# An antibody Fv against the helical face of an HPt domain

The target was an HPt domain-containing protein from Paracoccaceae, a member of a family that relays phosphoryl groups in bacterial signalling. Its binding site posed a mixed chemical problem. Most of the surface came from helices, where acidic and basic side chains stood close to greasy and aromatic ones. A binder therefore had to bury nonpolar surface without stranding charge. The structures were all predicted, and the binding labels rest on interface scores computed from them; nothing was measured.

Target sequence: MINWTRVDELRCEVGEEAFAEVLELFLEEVDEVIGRLDPGRAPADLAADLHFVRGSALNLGFRDFCRRCQDVEHQLAEREDIDLAPLLAAYASAKAELLAKAWIRRDVA

Starting Fv, heavy chain then light chain: VH: EVKLEESGAELVRPGASVTLSCAASGYTDTDSAMHWVKQPPVGGLEWIGTLSENNDKAAYNQNFKGRATLTADKSSSTAYMELRSLTSEDSAVYYCTRKVPLQNKTFGFTYKFYWGQGTSVTVSS VL: DIQMTQSPSSLSASLGGKVTITCQSSQDIFFDIGWYQHKPGKGPRLLIHYSYFLQPDIPSRFSGSGSGRDYSFSISNLEPEDTATYYCLQFVDYPHTFGAGTKLELK

Structure prediction before any mutation:
């Protein structure tokens, strides 16, 4: 689900003290974009939001979520009906795992 | 501004060793990994190895395992690569590279990628 | 080690044209691929990160795509300064590995 080696690398890159703040900012921004995903939006706007969230999520190692984003982008490009359910489920699962392990591990340490 | 400054050109004999340096300057608080890349005069780029300064773990390309050693001195912000048992095939330009997150601006996809200017190593018979 | 099979090894193309370079990995690399431009006398320059993210100050005529084990990189509206060697690099796992490179020459 999550590439924890990548998460640990991010912790090193931004420093232990800043990691919690960076993670909170990342999740706040991604949550906002996720919350406005709607099959009824203009395809270009939806594609731009998917592009943004996929890039951000790759830096946290959200592998399955990023694949689901690409699937929706392909649906948009092929003018197919858009199915957001797998994408939203993958995000919720990845976010829950991240919060349970990354946040708690920092607080214990 | 972050810069990676590599050591100067080397002329060495076959069988010798060389140690190349890569000094980070400009203000940065990161312990991100340092990577080393070989550019031979003929052929393509080759990743040599990576040192994670956080835990002193190194990973090496199999072609260099046993001949290359990556180290770092955090007090001087300098990374080193020792390459041993040199042959003419080791004549190349050697680069160091690392990515640095932009402070407090965005999430991890706003990295800036830095490359040293390259160190030319010539192994002459 | 993850092998990156890059093709073609060389290209000759006309100004204003389009070229596409491919890399196939020996296993899934989960979008962890970068595309680099390398010119003699200069260090490599990252153009595309994570398969399709265009780096700052890189013209939009450069693009990338792909997933799983199959990735591609394209340059449209070719300009003379695009003469260079191009490489893919996987960074999903250590050791990181480059493709063999593609030399691009323009007429």
């Amino acid at each position: 689900m999550i590439n924890w080696t990548r998460v640990d690398e991010l912790r090193c890159e931004v420093g232990e003290e800043a990691f919690a703040e960076v993670l909170e900012l990342f999740l706040e921004e991604v949550d906002e974009v996720i919350g406005r995903l709607d099959p009824g939006r203009a395809p270009a706007d939806l594609a731009a939001d998917l592009h943004f969230v996929r890039g951000s999520a790759l830096n946290l190692g959200f592998r399955d979520f990023c694949r689901r984003c690409q699937d929706v982008e392909h649906q948009l490009a092929e003018r197919e009906d858009i199915d957001l359910a797998p994408l939203l489920a993958a995000y919720a699962s990845a976010k829950a795992e991240l919060l349970a392990k990354a946040w708690i591990r920092r607080d214990v340490a | 501004e972050v810069k990676l400054e590599e050591s100067g050109a080397e002329l060495v004999r076959p069988g010798a060793s060389v140690t190349l340096s890569c000094a980070a300057s400009g203000y940065t608080d990161t312990d991100s990994a340092m990577h080393w890349v070989k550019q031979p005069p003929v052929g393509g780029l080759e990743w040599i190895g990576t040192l994670s300064e956080n835990n002193d773990k190194a990973a090496y390309n199999q072609n260099f395992k046993g001949r290359a050693t990556l180290t770092a001195d955090k007090s001087s912000s300098t990374a080193y690569m020792e390459l041993r048992s040199l042959t003419s095939e080791d004549s190349a330009v050697y680069y160091c590279t690392r990515k640095v997150p932009l402070q407090n601006k965005t999430f991890g996809f706003t990295y800036k990628f830095y490359w040293g200017q390259g160190t030319s190593v010539t192994v002459s018979s | 080690d993850i092998q990156m099979t890059q093709s073609p090894s060389s290209l000759s193309a006309s100004l204003g044209g389009k070229v596409t370079i491919t890399c196939q990995s020996s296993q899934d690399i989960f979008f962890d691929i970068g595309w680099y431009q390398h010119k003699p006398g200069k260090g490599p320059r990252l153009l595309i990160h994570y398969s399709y993210f265009l780096q700052p100050d890189i013209p939009s005529r450069f693009s990338g795509s792909g997933s799983g084990r199959d990735y591609s990189f394209s340059i449209s509206n070719l300009e003379p300064e695009d003469t260079a060697t191009y490489y893919c690099l996987q960074f999903v796992d250590y050791p990181h590995t480059f493709g063999a490179g593609t030399k691009l020459e323009l007429k």

Binder residues carry the prefix H: or L: and are numbered sequentially along each chain, not by an antibody scheme. Residues without a prefix belong to the target. In the starting model, the heavy chain lay near Arg6, Cys12, Glu13 and Val14, while the light chain covered His51, Arg54, Leu58, Asn59 and the helix bearing Arg63, Cys66, Arg67 and Gln70.

## CDR-H3 and CDR-L1 across the helices

The first candidate combined H:Gly108His in CDR-H3 with L:Phe31Tyr in CDR-L1. It ranked lower than the starting design, which remained the parent. H:Gly108 had made no steady contact; the histidine packed against Phe52 and Gly55 and hydrogen-bonded to Ser56. L:Tyr31 kept the contacts of L:Phe31 with Leu58, Cys66 and Gln70, added a hydrogen bond to Gln70, and lost Arg67. Elsewhere, L:Tyr50 let go of Asn59. That loss of packing and hydrogen bonding may have outweighed the new polar contacts, but the two substitutions cannot be separated.

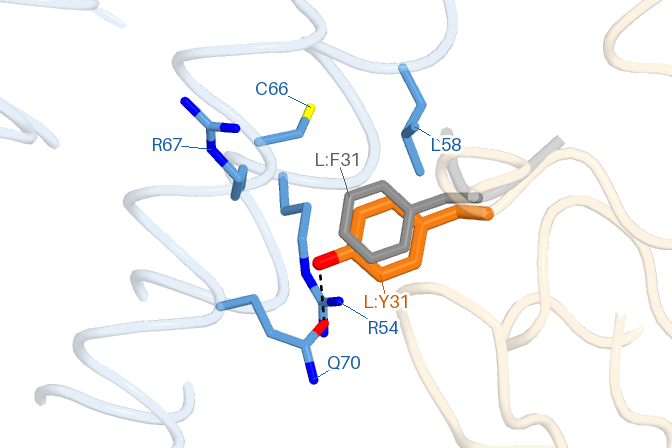
Close-up of L:Phe31Tyr, old side chain gray and new one orange, with target residues Arg54, Leu58, Cys66, Arg67 and Gln70 in blue. Only one of the repeated predictions is pictured each time, with dashes for its possible hydrogen bonds; only those that persist from model to model count as bonds in the text.

The next candidate carried H:Ser52Arg in CDR-H2 and H:Phe107Ile in CDR-H3. Its computed binding went up, and it became the parent. H:Arg52 came only marginally near Glu9, where the serine had made no steady contact. H:Phe107 had brushed Leu25 and Glu29, whereas H:Ile107 settled against Glu29 and Phe52. A compact, nonpolar side chain plausibly suited the surface beside Phe52, though the pair was not tested apart.

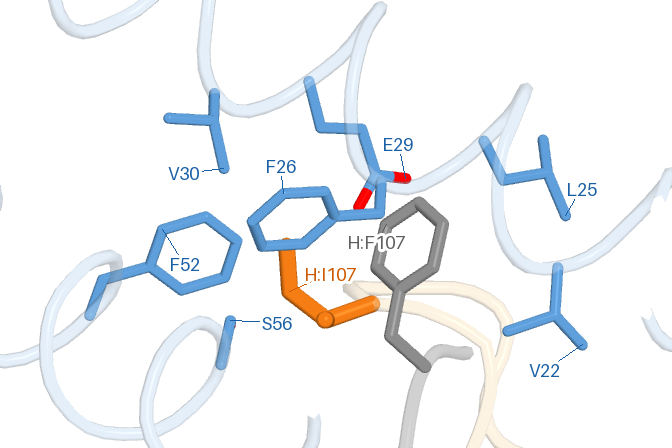
Close-up of H:Phe107Ile with target residues Val22, Leu25, Phe26, Glu29, Val30, Phe52 and Ser56.

Three conservative substitutions followed together: H:Lys105Arg in CDR-H3, and L:Phe30Tyr and L:Asp32Glu in CDR-L1. Predicted binding was stronger again, and this candidate replaced the parent. Position H:105 had no steady target contact before or after, and L:Tyr30 packed on Arg63 just as the phenylalanine had. The clearest change was at L:32. Aspartate had formed a salt bridge with Arg6; glutamate kept it, added one with Arg63, and hydrogen-bonded to Asn3. The longer acid may have helped by reaching both arginines, but the credit stays shared.

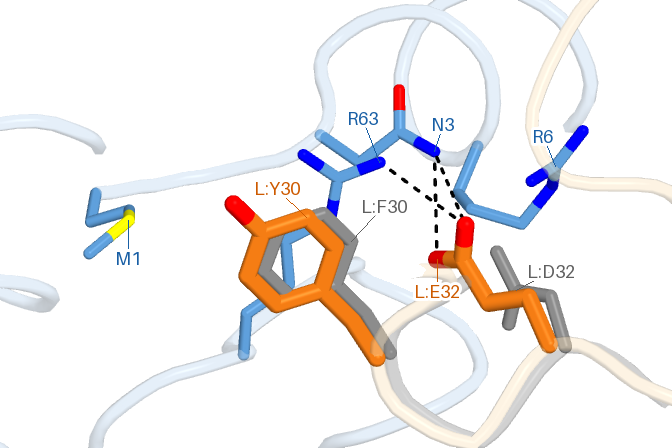
Close-up of L:Asp32Glu and L:Phe30Tyr with target residues Met1, Asn3, Arg6 and Arg63.

## CDR-L2 beside Arg54

L:Tyr52Phe was then tried alone. The candidate ranked level with the parent, which was kept. The tyrosine had packed on Arg54; the phenylalanine did so too, and also touched His51, Leu58 and Cys66. Meanwhile H:Thr106 lost its contact with Phe52, and H:Ile107 its contact with Ser56. Since an aromatic ring was present in both versions, the hydroxyl was probably not essential here.

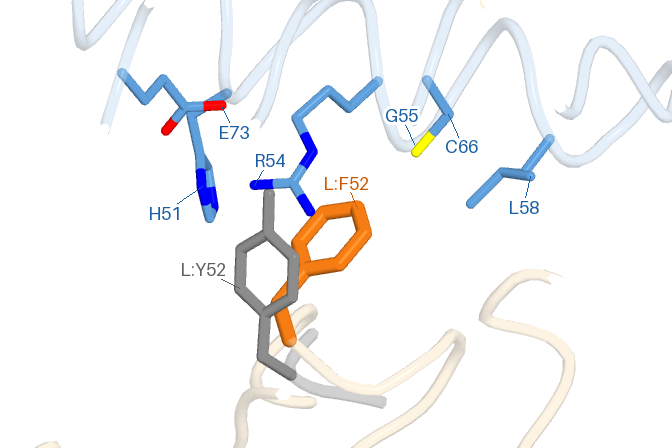
Close-up of L:Tyr52Phe with target residues His51, Arg54, Gly55, Leu58, Cys66 and Glu73.

## CDR-H1 and CDR-H3 over Leu10 and Glu13

A triple candidate joined H:Asp31Asn in CDR-H1 to H:Pro101Tyr and H:Phe109Ile in CDR-H3. It ranked far lower, and the parent stood. H:Asn31 packed on Glu13, where the aspartate had only skimmed Cys12. H:Tyr101 kept the proline's contacts with Glu13 and Val14 and gained Leu10. H:Phe109 had packed on Leu10, Val22, Asn59 and Leu60; H:Ile109 held none of them steadily. Losing that nonpolar contact is a likely part of the drop, though three changes were made at once.

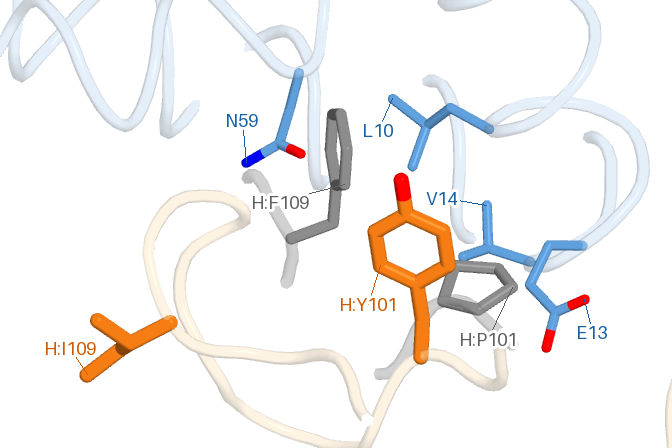
Close-up of H:Phe109Ile and H:Pro101Tyr, the old binder laid onto the new pose, with target residues Leu10, Glu13, Val14 and Asn59.

The same two CDR-H3 substitutions, H:Pro101Tyr and H:Phe109Ile, were next paired with H:Asp29Ser in CDR-H1. Computed binding went down, and the parent was retained. H:Ser29 hydrogen-bonded to the backbone of Glu13, where the aspartate had made no steady contact. H:Tyr101 packed on Leu10 and Glu13 but lost Val14. This time H:Ile109 stayed on Leu10 and Val22, and its backbone hydrogen-bonded to Asn59, but its packing on Asn59 and Leu60 was gone. The smaller nonpolar surface at H:109 may have contributed.

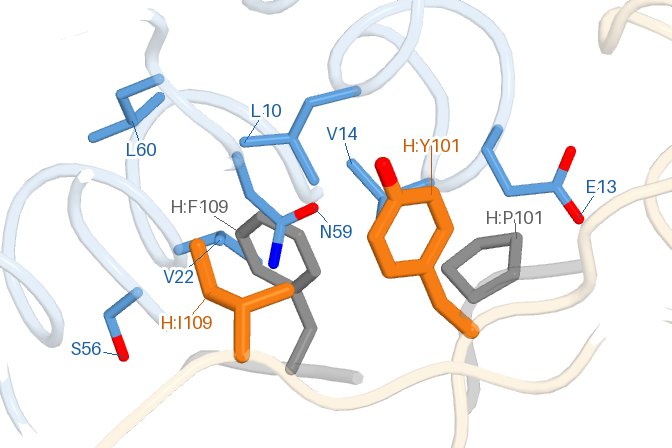
Close-up of H:Phe109Ile and H:Pro101Tyr with target residues Leu10, Glu13, Val14, Val22, Ser56, Asn59 and Leu60.

H:Phe109Ile returned with H:Thr106Lys, also in CDR-H3, and L:Phe91Tyr in CDR-L3. Predicted binding was weaker, so the parent did not change. H:Thr106 had packed on Phe52; the lysine merely grazed Leu25 and Glu29. H:Ile109 packed on Leu10, Val14 and Val22. At L:91, the backbone hydrogen bond to Arg6 disappeared. The whole pose also shifted, so the result cannot be assigned to one position; exchanging the packed threonine for a loosely held charge is one possible cost.

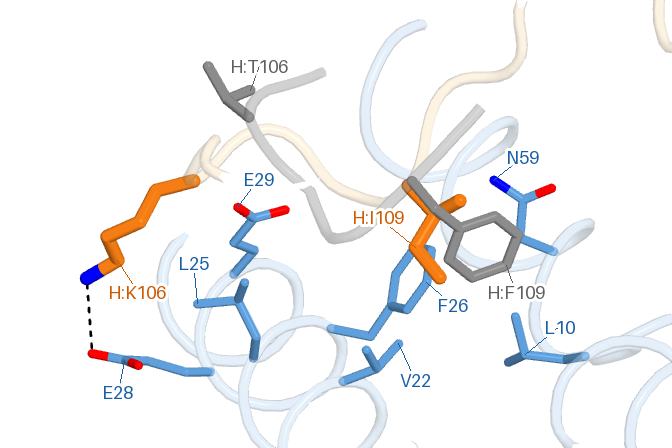
Close-up of H:Phe109Ile and H:Thr106Lys with target residues Leu10, Val22, Leu25, Phe26, Glu28, Glu29 and Asn59.

## Light-chain aromatics around Leu58 and Arg63

L:Tyr50Ile, in CDR-L2, was a single substitution. The candidate ranked lower, and the parent was kept. L:Tyr50 had packed on Leu58 and Asn59 while hydrogen-bonding to Asn59 and to the backbone of Leu58. L:Ile50 packed on Gly55 and Leu58 but made neither hydrogen bond. Isoleucine has no polar side-chain group to replace them, which fits the decline.

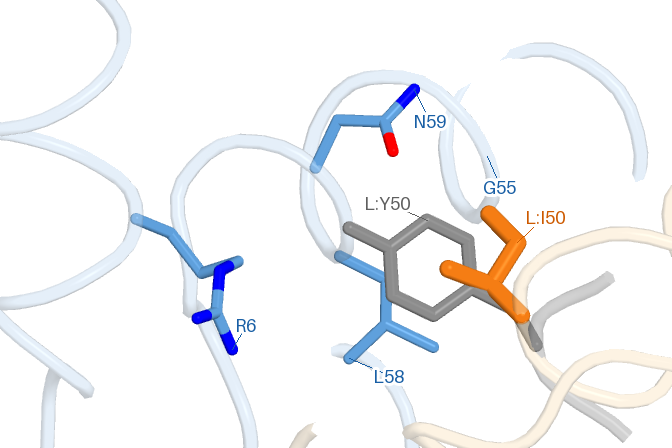
Close-up of L:Tyr50Ile with target residues Arg6, Gly55, Leu58 and Asn59.

L:Tyr30Phe in CDR-L1 was combined with L:Tyr52Phe in CDR-L2. The ranking was essentially unchanged, and neither substitution was carried forward. L:Phe30 packed on Arg63, as the tyrosine had. L:Phe52 held Arg54 and added His51, Gly55, Leu58 and Cys66. Keeping an aromatic ring at both positions may explain the similar result.

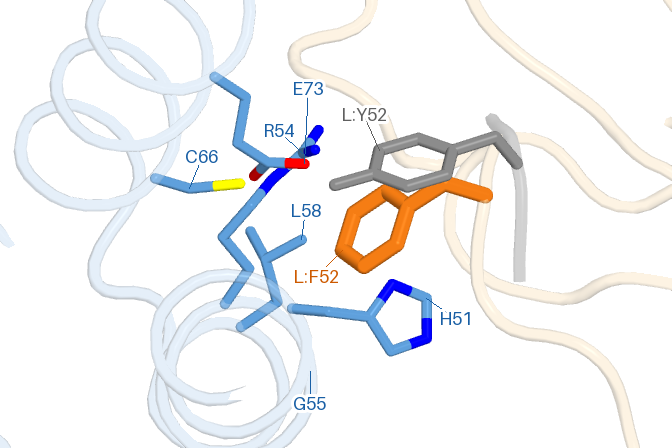
Close-up of L:Tyr52Phe with target residues His51, Arg54, Gly55, Leu58, Cys66 and Glu73.

## The CDR-H3 loop from Glu13 to Phe52

H:Pro101Tyr was now examined by itself. The candidate ranked far lower than the parent, which stayed in place. Locally, tyrosine appeared to gain: it kept Glu13 and Val14, added Leu10, and hydrogen-bonded to Glu13. Farther along the loop, however, H:Thr106 and H:Ile107 both lost their packing on Phe52. The bulkier side chain may have disturbed the loop, but the contacts do not fully explain so large a fall.

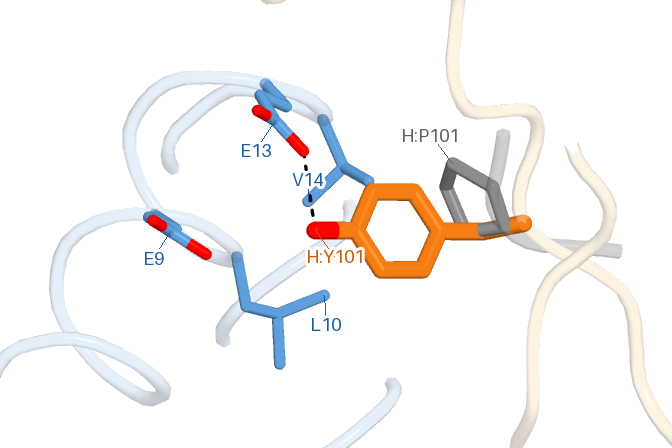
Close-up of H:Pro101Tyr with target residues Glu9, Leu10, Glu13 and Val14.

Another candidate changed three CDR-H3 residues: H:Ile107Arg, H:Phe109Ile and H:Tyr111Pro. Its computed binding went down sharply, leaving the parent in place. H:Ile107 had packed on Phe52, Val53 and Ser56, with backbone hydrogen bonds to Glu29 and Ser56; H:Arg107 only grazed Glu29 and Phe52. H:Ile109 retained Leu10 and Asn59. H:Tyr111 had packed on Glu13 and Asn59 and hydrogen-bonded to Glu13, whereas the proline barely met Asn59. The pose moved as well. Loss of nonpolar packing and of the tyrosine's polar group together offer a reasonable explanation.

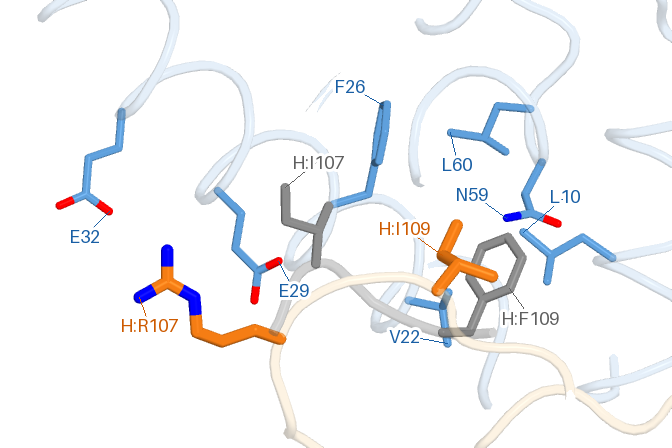
Close-up of H:Phe109Ile and H:Ile107Arg with target residues Leu10, Val22, Phe26, Glu29, Glu32, Asn59 and Leu60.

H:Pro101Tyr and H:Phe109Asn in CDR-H3 were then joined by L:Tyr30Gln in CDR-L1. Predicted binding was far weaker, and the parent was unchanged. In the parent, these positions packed on Glu13 and Val14, on the Leu10–Val22–Asn59–Leu60 surface, and on Arg63, respectively. The new complex could not be placed reliably, so its contacts cannot be read. Polar asparagine was probably a poor match for the nonpolar part of the H:109 site, but its separate effect is unknown.

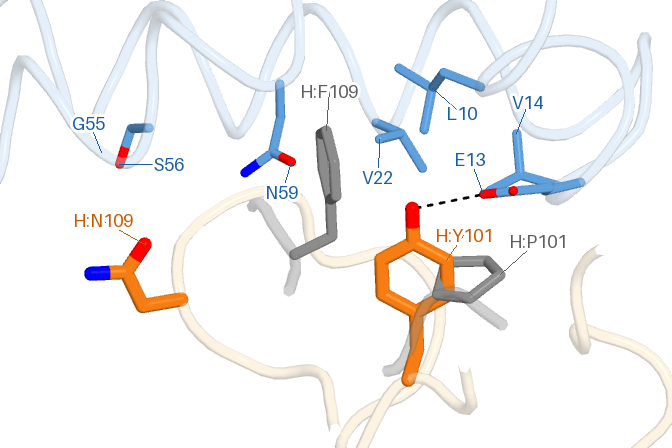
Close-up of H:Pro101Tyr and H:Phe109Asn with target residues Leu10, Glu13, Val14, Val22, Gly55, Ser56 and Asn59.

## The CDR-L2 edge and the charged border

L:Phe53Gln stood alone in CDR-L2. This candidate ranked higher and became the parent. L:Phe53 had packed on His51, Arg54, Gly55 and Leu58, while the glutamine made only light contact with Gly55 and Leu58. In its neighbourhood, L:Glu32 and L:Tyr50 now packed on Arg6, and L:Tyr52 on Leu58. A smaller, polar side chain may have let these neighbours settle better, although some heavy-chain packing was lost and the contacts explain the gain only in part.

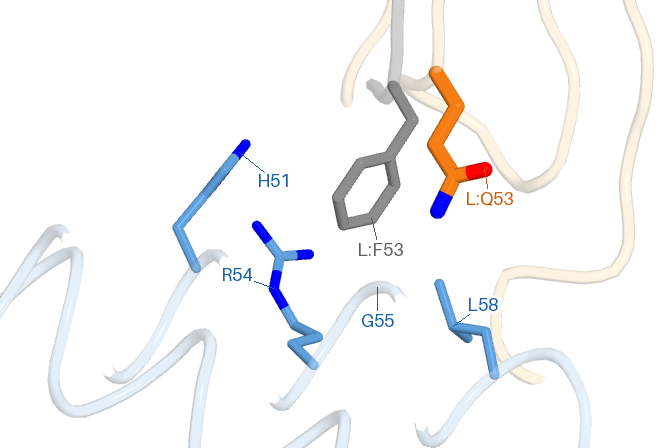
Close-up of L:Phe53Gln with target residues His51, Arg54, Gly55 and Leu58.

The following candidate paired H:Tyr111Asp in CDR-H3 with L:Glu32Tyr in CDR-L1. It ranked far lower, and the parent was retained. H:Tyr111 had packed on and hydrogen-bonded to Glu13; the aspartate only neared Asn59. L:Glu32 had bridged Arg6 and Arg63. L:Tyr32 packed on Asn3, Arg6 and Leu58 and hydrogen-bonded to the backbone of Leu58, but could form no salt bridge. An acid added near Glu13 and an acid removed beside two arginines both look unfavourable by charge, though their shares are unresolved.

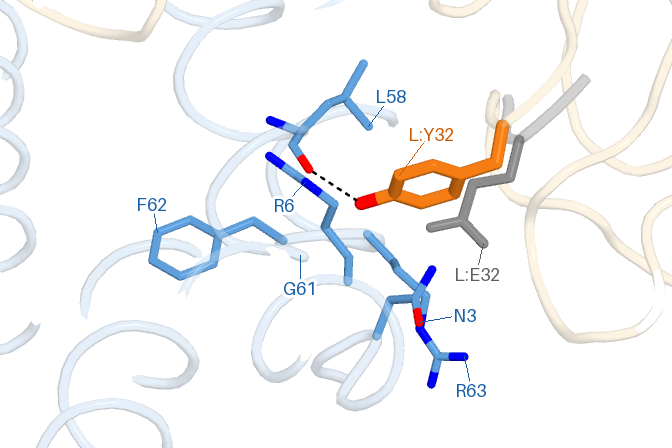
Close-up of L:Glu32Tyr with target residues Asn3, Arg6, Leu58, Gly61, Phe62 and Arg63.

## What this target wants from a binder

The best design overall was the L:Phe53Gln candidate, which also carried H:Ser52Arg, H:Phe107Ile, H:Lys105Arg, L:Phe30Tyr and L:Asp32Glu. It ranked far higher than the starting Fv.

Final Fv, heavy chain then light chain: VH: EVKLEESGAELVRPGASVTLSCAASGYTDTDSAMHWVKQPPVGGLEWIGTLRENNDKAAYNQNFKGRATLTADKSSSTAYMELRSLTSEDSAVYYCTRKVPLQNRTIGFTYKFYWGQGTSVTVSS VL: DIQMTQSPSSLSASLGGKVTITCQSSQDIYFEIGWYQHKPGKGPRLLIHYSYQLQPDIPSRFSGSGSGRDYSFSISNLEPEDTATYYCLQFVDYPHTFGAGTKLELK

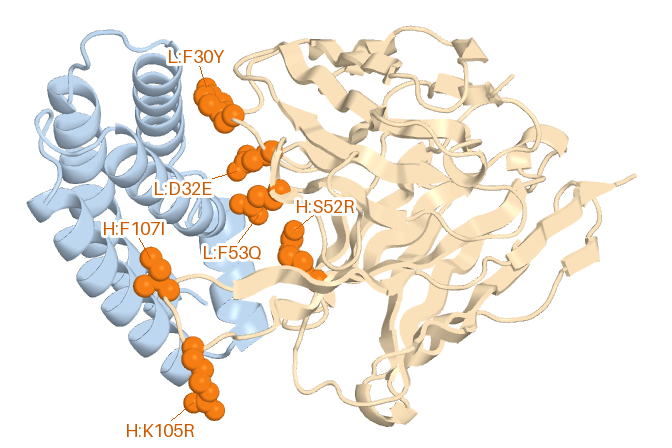
The whole final complex, target pale blue and binder pale orange, with the side chains that differ from the start shown as orange spheres.

The predictions favor a nonpolar CDR-H3 centre flanked by polar and charged contacts. H:Ile107 suits the surface around Phe26, Glu29 and Phe52, and arginine there is best avoided. Phenylalanine at H:109 is the safer choice over Leu10 and Asn59: every candidate with isoleucine or asparagine ranked lower, though always alongside other changes. H:Pro101 should stay, since tyrosine was strongly disfavored even alone. H:Tyr111 is worth keeping for Glu13; proline and aspartate both appeared in poor candidates, but never by themselves.

On the light chain, an acid at L:32 suits Arg6 and Arg63, with glutamate the favored form, subject to the same caution about combined changes. L:Tyr50 needs both its ring and its polar group, as the isoleucine test showed directly. An aromatic residue serves at L:52, where tyrosine and phenylalanine ranked alike, and probably at L:30 too. At L:53, glutamine is favored over phenylalanine, a reminder that more packing does not always mean stronger predicted binding.